Biochemist: The target is a 25S rRNA (uridine-N(3))-methyltransferase BMT5-like domain-containing protein from Fungi incertae sedis: MSKLPPPPYNDQDTILLVGEANFSFAKSLALEILNRGDTMTATTLDSFSTMTEKYTEAQENVKELEEAGATVLFEVDATKLDKIKSFKGKRFSKIIFNFPHAGASIKDQHRNIISNQKLIRSFFESAAPFLTDTDQGDKKAGEIHVTLKSGQPYDMWNIKRLATGTGLLGVKTSFPFRPEQYSGYEHRRTIGYKEGVSQGGNAEIKNKNPKTFVFVKKMVKEADVAKEQESANIKKRKRAGEDLSDDDE

The starting design is a 64-residue minibinder: MIDELVRLALNGNFLELYRRIGGSEEAFERIKERMREMGMSEPRVRSIAWRYRRVKREMEARAR

Predicted starting complex, target first:
């Protein structure tokens, strides 16, 4: 039996996590995979008090992270990372947004999809400048990792197009997200979680075949030229009536 | 002498560091103080100390 590839994170990464709920993913990653916390900044949109009201385990997870040297920040809006003074001059080799959701109580399916697309596009625009960049002297190109459940409505969010549509990012790869690789990880919804009612933490995501999408920063000059040529080719094909195939590899 | 012990900690040689100081908490506190004097950030000092303590716990558990 072949073994699964290990998670693509190691102790040479400088990691920013956004949108944490109970910080159990951050804790598992820092303590069990990286065996260090000092290269991690873990963040949530919640205030500390809101987090402790929502997730009984979260305060202890944060304490353990900080003991290992991690920086934990609250009230961090992933779409406005440039507003965080302590991020000035920092770059990250991995920026991770697991299971993003806009949190609006929008019942209309179409408007809900658009709201989440807006969140993700804004996040890409916010995060791209904070990626490590070999053209700026960093050791390796930084990556944005976004994990989504598979199926509807998540497939309709069209995350690859959201990233390439910024003009700042290209698609590198994707891989299955396997919660069992993160010892101690306990998935929690940011919306609708009820202690004692919701199915056990990771069960909610295992049957949804979650996938991590990996994006990298484009070189501005090469990306601009390639994008202009691709747009011209698509227009020529549509005028000729040709059937365009999806080719995003 | 203290700077050599700091070098062991910075290089991740925590087993050798444990052996050299005999598990002494007082000796390790001095090493942390020296790292701060050298300008190391508190997150980095905490992370190094955290890693050393995991090694120390493992060594002391095996000695029982």
């Amino acid at each position: 039996m072949s073994k699964l590839p290990p998670p693509p994170y190691n102790d040479q990464d400088t990691i920013l996590l956004v949108g944490e709920a109970n910080f159990s993913f951050a804790k598992s990653l820092a303590l069990e995979i990286l065996n260090r916390g000092d290269t991690m900044t873990a963040t949530t949109l919640d205030s500390f008090s809101t987090m402790t009201e929502k997730y009984t385990e979260a305060q202890e997870n944060v304490k353990e992270l900080e003991e290992a040297g991690a920086t934990v920040l609250f009230e961090v809006d992933a779409t406005k990372l440039d507003k965080i003074k302590s991020f000035k001059g920092k770059r990250f080799s991995k920026i991770i947004f697991n299971f993003p959701h806009a949190g609006a109580s929008i019942k209309d399916q179409h408007r809900n999809i658009i709201s989440n697309q807006k969140l993700i596009r804004s996040f890409f625009e916010s995060a791209a400048p904070f990626l490590t960049d070999t053209d700026q002297g960093d050791k390796k190109a930084g990556e944005i990792h976004v994990t989504l459940k598979s199926g509807q409505p998540y497939d309709m969010w069209n995350i690859k197009r959201l990233a390439t549509g910024t003009g700042l990012l290209g698609v590198k790869t994707s891989f299955p997200f396997r919660p069992e690789q993160y010892s101690g990880y306990e998935h929690r919804r940011t919306i609708g979680y009820k202690e004692g009612v919701s199915q056990g933490g990771n069960a909610e995501i295992k049957n949804k075949n979650p996938k991590t999408f990996v994006f990298v920063k484009k070189m501005v000059k090469e990306a601009d030229v390639a994008k202009e040529q691709e747009s011209a080719n698509i227009k020529k094909r549509k005028r000729a009536g040709e059937d365009l195939s999806d080719d995003d590899e | 002498m203290i700077d050599e012990l700091v070098r062991l900690a910075l290089n991740g040689n925590f087993l050798e560091l444990y052996r050299r100081i005999g598990g002494s908490e007082e000796a390790f506190e001095r090493i942390k103080e020296r790292m701060r004097e050298m300008g190391m950030s508190e997150p980095r000092v905490r992370s190094i100390a955290w890693r050393y303590r995991r090694v120390k716990r493992e060594m002391e558990a095996r000695a029982r």

Where do they meet?

Structural biologist: The structures and every change in binding are computed, not measured. The target site combines helical residues L31, E32 and E66 to A68, loop residues N35 to D38, G69 and A70, and strand residue T71.

The binder presents its fourth helix. P43 rests on target D38, while R46 lies against G69 and hydrogen-bonds to the E66 backbone. S47 hydrogen-bonds to target D38 and the G37 and A68 backbones. W50 covers target L31, N35, E67 and A68, R51 leans on N35, and R54 hydrogen-bonds to N35 and the L31 backbone.

Biochemist: Tell me whether S47V/W50H leaves predicted binding better or worse than at the start.

Structural biologist: Neither; it looks about equal. Valine gives up serine's hydrogen bonds and settles against target L31, N35, R36 and A68, while H50 finds no lasting partner. The binder shifts: R46 loses its contacts, P43 moves to target G69, S41 hydrogen-bonds to target D38, and R44 forms a salt bridge with target D11. These gains may offset the losses. The starting design stays.

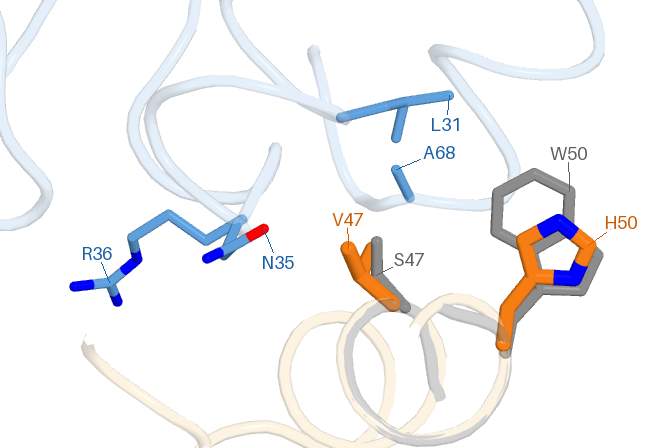
S47V/W50H near target L31, N35, R36 and A68, with the old binder laid onto the new pose, old side chains gray, new ones orange and target residues blue. Only one of the repeated predictions is pictured each time, with dashes for its possible hydrogen bonds; only those that persist from model to model count as bonds in the text.

Biochemist: Does P43N reduce the predicted affinity?

Structural biologist: No, it raises it. Proline only rests against target D38, whereas asparagine hydrogen-bonds to T71 and the G69 backbone. Its amide can both donate and accept hydrogen bonds, which probably suits this polar junction of loop and strand. P43N is carried forward.

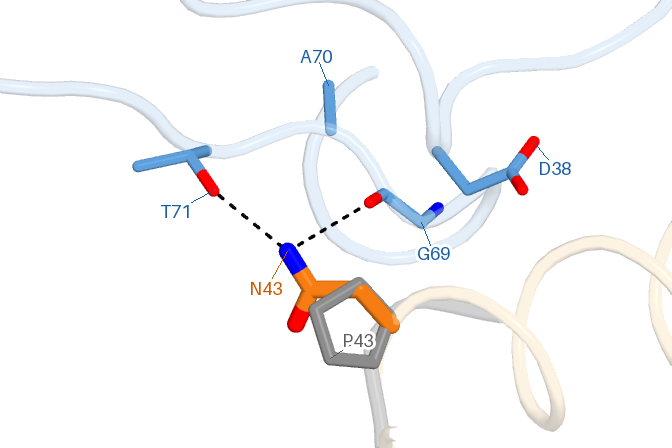
P43N beside target D38, G69, A70 and T71.

Biochemist: Does R51H weaken or strengthen modelled binding?

Structural biologist: It weakens it greatly against the best design so far. Binder R51 lies on target N35, close to the like charge of R36. Histidine should ease that repulsion, yet the mutant has no reliable placement. Arginine's long reach to N35 may matter more than the nearby charge.

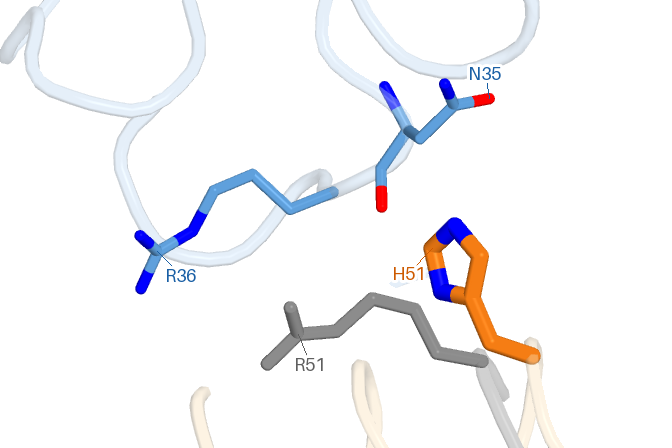
R51H with target N35 and R36.

Biochemist: Is the S47H mutant expected to bind worse?

Structural biologist: Yes, far worse. The binder's small serine hydroxyl reaches target D38 and the G37 and A68 backbones. With histidine, no convincing bound arrangement emerges. A ring is plausibly too bulky for a position so close to the target's main chain.

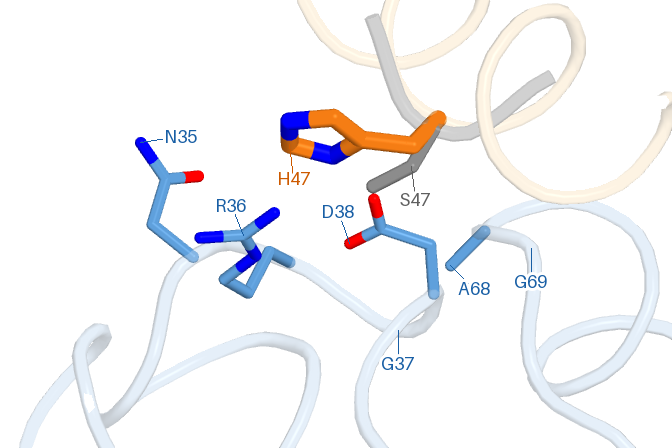
S47H among target N35, R36, G37, D38, A68 and G69.

Biochemist: Tell me whether R54E makes computed binding better or worse.

Structural biologist: Much worse. Binder R54 hydrogen-bonds to target N35 and the L31 backbone, whereas the mutant's position is uncertain. Glutamate is shorter, oppositely charged and unable to donate a hydrogen bond to a backbone carbonyl, and any of those differences could contribute.

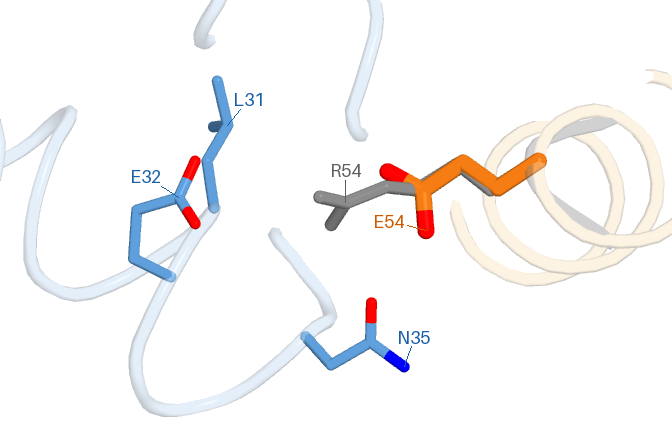
R54E laid onto the earlier design's pose, with target L31, E32 and N35.

Biochemist: Does N43T lower the expected affinity?

Structural biologist: Yes, sharply. Binder N43 links target T71 and the G69 backbone, but with threonine the complex cannot be modelled with confidence. Threonine is also polar, so the need seems more specific: its short, branched side chain may not reach where the amide does. N43 stays.

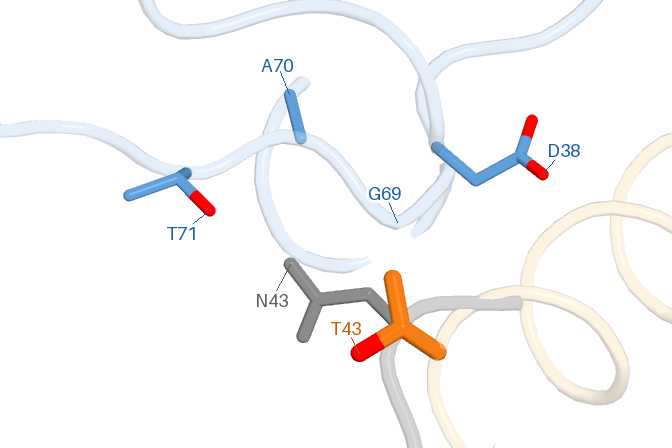
N43T near target D38, G69, A70 and T71.

Biochemist: Does R44L/R46K weaken or strengthen predicted binding?

Structural biologist: It strengthens it. Binder position 44 only grazes target D38, as either arginine or leucine. K46 still lies against target G69, but lacks arginine's contact with E67 and its hydrogen bond to the E66 backbone. Binder S47 also loses its bonds to the target backbone, and W50 leaves E67. These losses don't explain the gain, and neither edit can be credited alone. Both join P43N in the best design so far.

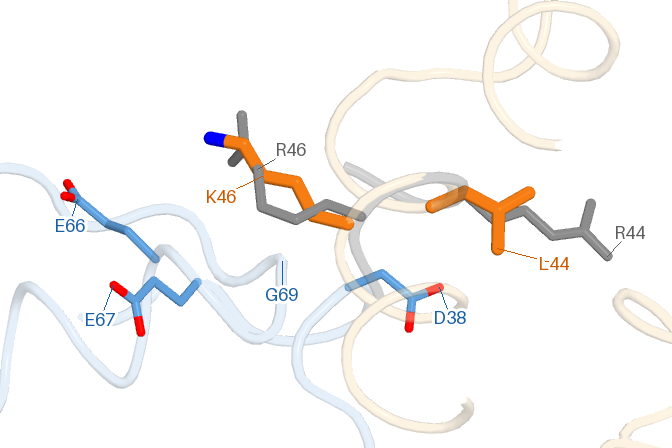
R44L/R46K with target D38, E66, E67 and G69.

Biochemist: Is the K46E mutant predicted to bind worse?

Structural biologist: Yes, by a wide margin. Binder K46 touches target G69, and with glutamate there is no dependable pose. Target E66 and E67 are nearby, so the likely trouble is a negative charge brought up to an already acidic patch.

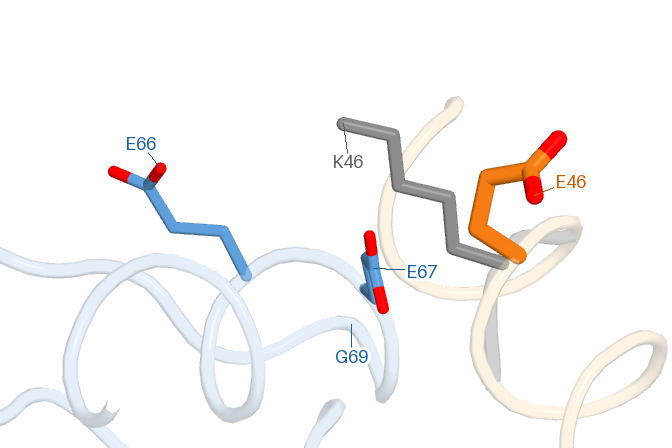
K46E laid onto the earlier design's pose, beside target E66, E67 and G69.

Biochemist: Tell me whether R54Y leaves modelled binding better or worse than in the best design so far.

Structural biologist: Far worse. Arginine's hydrogen bonds to target N35 and the L31 backbone disappear, and tyrosine makes no persistent contact. Its hydroxyl can donate a hydrogen bond, but the rigid ring probably cannot place it where flexible arginine reaches.

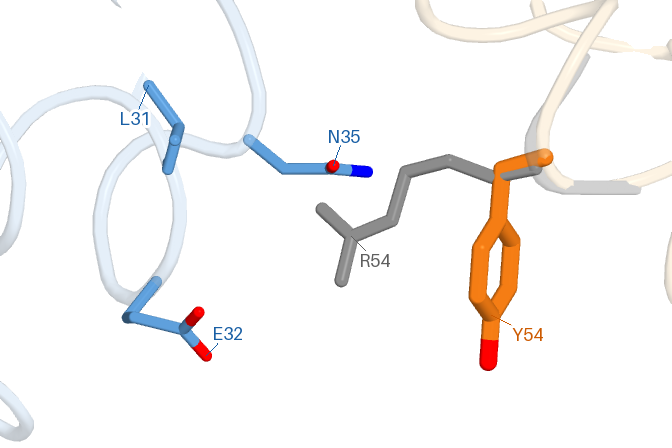
R54Y with target L31, E32 and N35.

Biochemist: Does S47K/R53Y reduce the computed affinity?

Structural biologist: Yes, severely. Beforehand, binder S47 sits against target D38 and hydrogen-bonds to it, while R53, on the same helix, just brushes target E67. Afterwards the binder has no trustworthy placement. Lysine could in principle pair with D38 but may be too long to fit, although its effect cannot be separated from the tyrosine's.

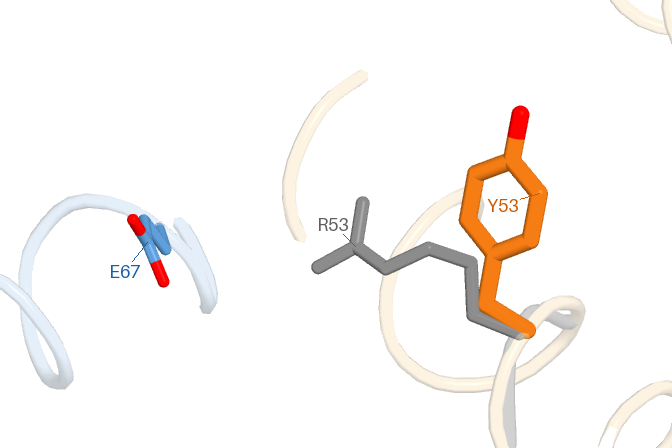
R53Y near target E67, with the mutant laid onto the earlier design's pose.

Biochemist: Is F28L expected to weaken or strengthen binding?

Structural biologist: To strengthen it. Position 28 is in the binder's third helix, and neither phenylalanine nor leucine keeps contact with the target. Elsewhere, binder R51 gains a hydrogen bond to the target's N35 backbone and R54 gains a salt bridge with target E32, while N43 loses its packing against G69. The smaller hydrophobic side chain may let the binder's helices settle differently, adjusting the binding face indirectly. F28L is carried forward.

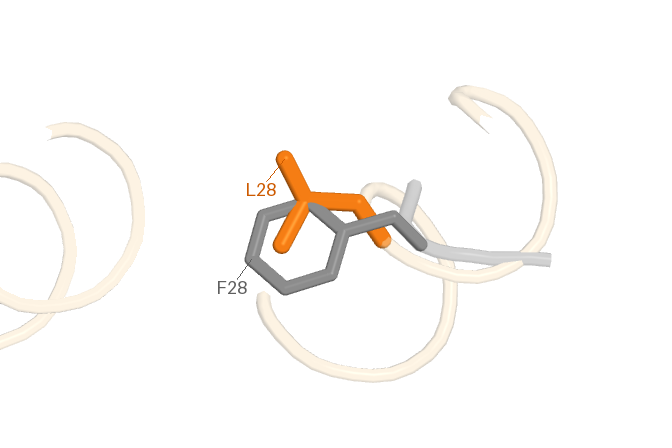
F28L, with no target residue close enough to be drawn.

Biochemist: Is the W50K mutant going to bind worse, according to the predictions?

Structural biologist: Yes, much worse. Binder W50 spreads over target L31, N35 and A68, whereas the lysine mutant has no well-defined pose. The broad indole ring presumably covers this partly nonpolar surface in a way that a thin, charged chain cannot.

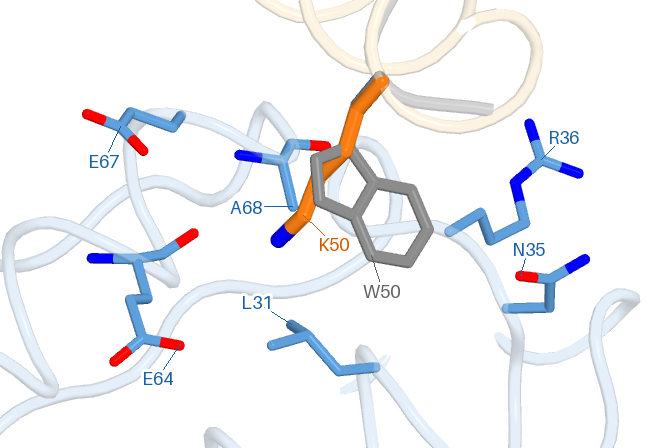
W50K laid onto the earlier design's pose, among target L31, N35, R36, E64, E67 and A68.

Biochemist: Tell me whether predicted binding is better or worse with R54F.

Structural biologist: Far worse. Phenylalanine gives up the salt bridge with target E32 and the hydrogen bonds to N35 and the L31 backbone, with no stable contact of its own. Binder N43 regains its packing against target G69, apparently too little to compensate. A nonpolar ring seems poorly matched to arginine's polar partners.

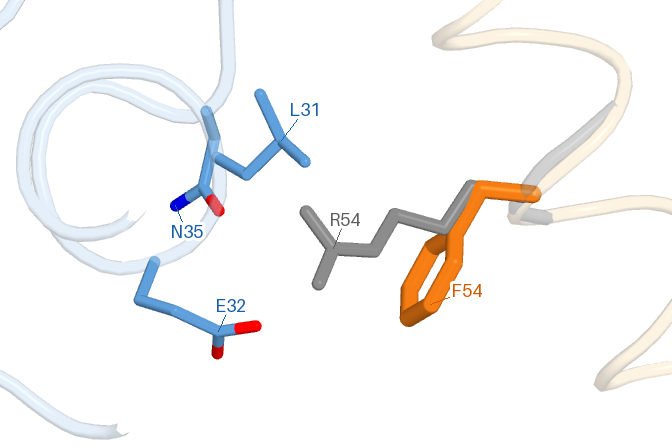
R54F beside target L31, E32 and N35.

Biochemist: Does R54H reduce the modelled affinity?

Structural biologist: Yes, it reduces it. Histidine holds none of arginine's contacts with target L31, E32 and N35, and binder R51 loses its bond to the N35 backbone. The drop is milder than with phenylalanine, for reasons the contacts don't reveal. All these replacements at 54 suggest a need for arginine's combination of length, positive charge and hydrogen-bond donors.

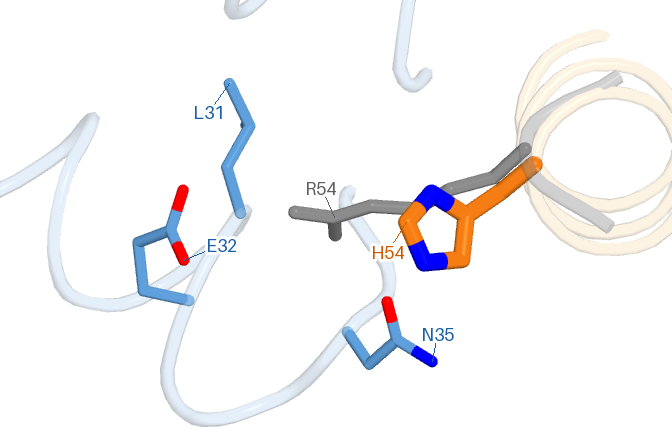
R54H near target L31, E32 and N35.

Biochemist: Does S47V by itself weaken or strengthen computed binding?

Structural biologist: It weakens it greatly. Valine lacks the hydroxyl that bonds to target D38, and the mutant cannot be placed reliably. The same edit is tolerated alongside W50H in the starting design, but there the binder shifts. Perhaps valine needs that alternative arrangement, though both the background and position 50 differ, so the cause is unsettled.

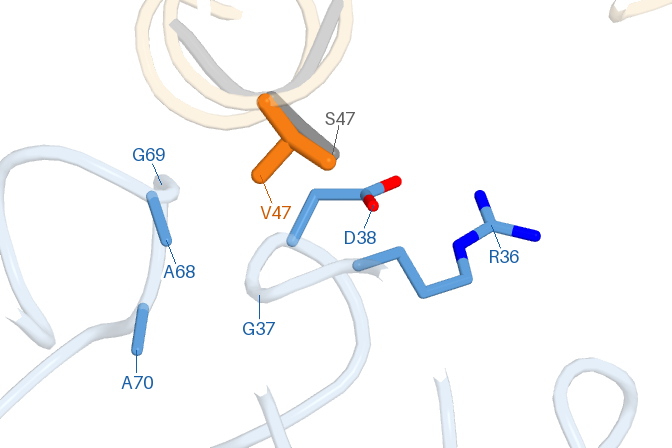
S47V laid onto the earlier design's pose, with target R36, G37, D38, A68, G69 and A70.

Biochemist: Is the K46H mutant expected to bind worse?

Structural biologist: Yes, far worse. Lysine lies against target G69, while histidine only skims E66, E67, A68 and G69. Histidine is shorter and mostly neutral. Taken with the glutamate result, this suggests that a long, positive side chain suits the acidic end of this target helix.

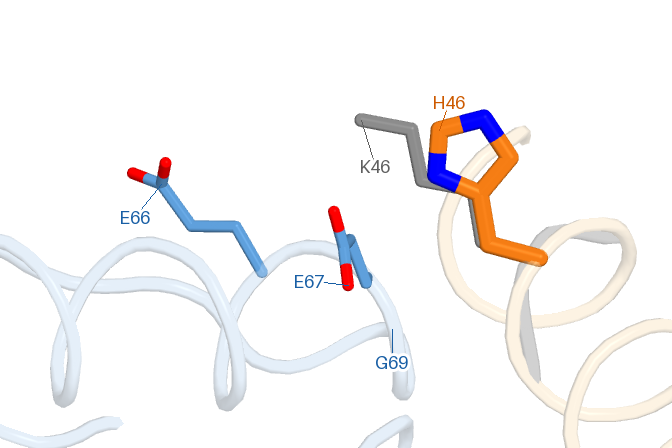
K46H with target E66, E67 and G69.

Biochemist: Which design comes out best overall?

Structural biologist: The one carrying F28L/P43N/R44L/R46K: MIDELVRLALNGNFLELYRRIGGSEEALERIKERMREMGMSENLVKSIAWRYRRVKREMEARAR

It is predicted to bind far better than the start, and its interface is modelled with confidence.

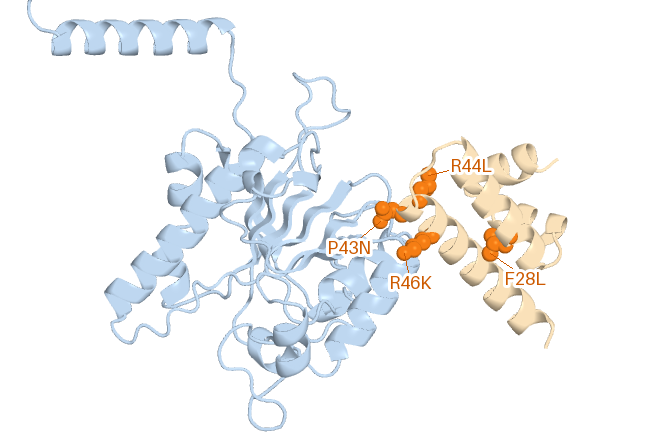
The whole final complex, with the target pale blue, the binder pale orange and the side chains that differ from the start as orange spheres.

Biochemist: So what does this target want from a binder?

Structural biologist: The predictions favor a helical face with polar side chains flanking a large aromatic one. At one end, they favor asparagine at binder position 43, bonding to target T71 and the G69 backbone, a long positive residue such as lysine at 46 against G69, and a small serine at 47 for D38. Tryptophan at 50 covers target L31, N35 and A68. At the other end, arginine at 51 reaches the target's N35 backbone, and arginine at 54 engages E32, N35 and the L31 backbone. Away from the main contacts, leucine is favored at 28, while leucine at 44 has support only together with K46.

In this pose, the predictions argue against threonine at 43, glutamate or histidine at 46, bulky or branched residues at 47, lysine at 50, histidine at 51, and acidic or ring-bearing side chains at 54.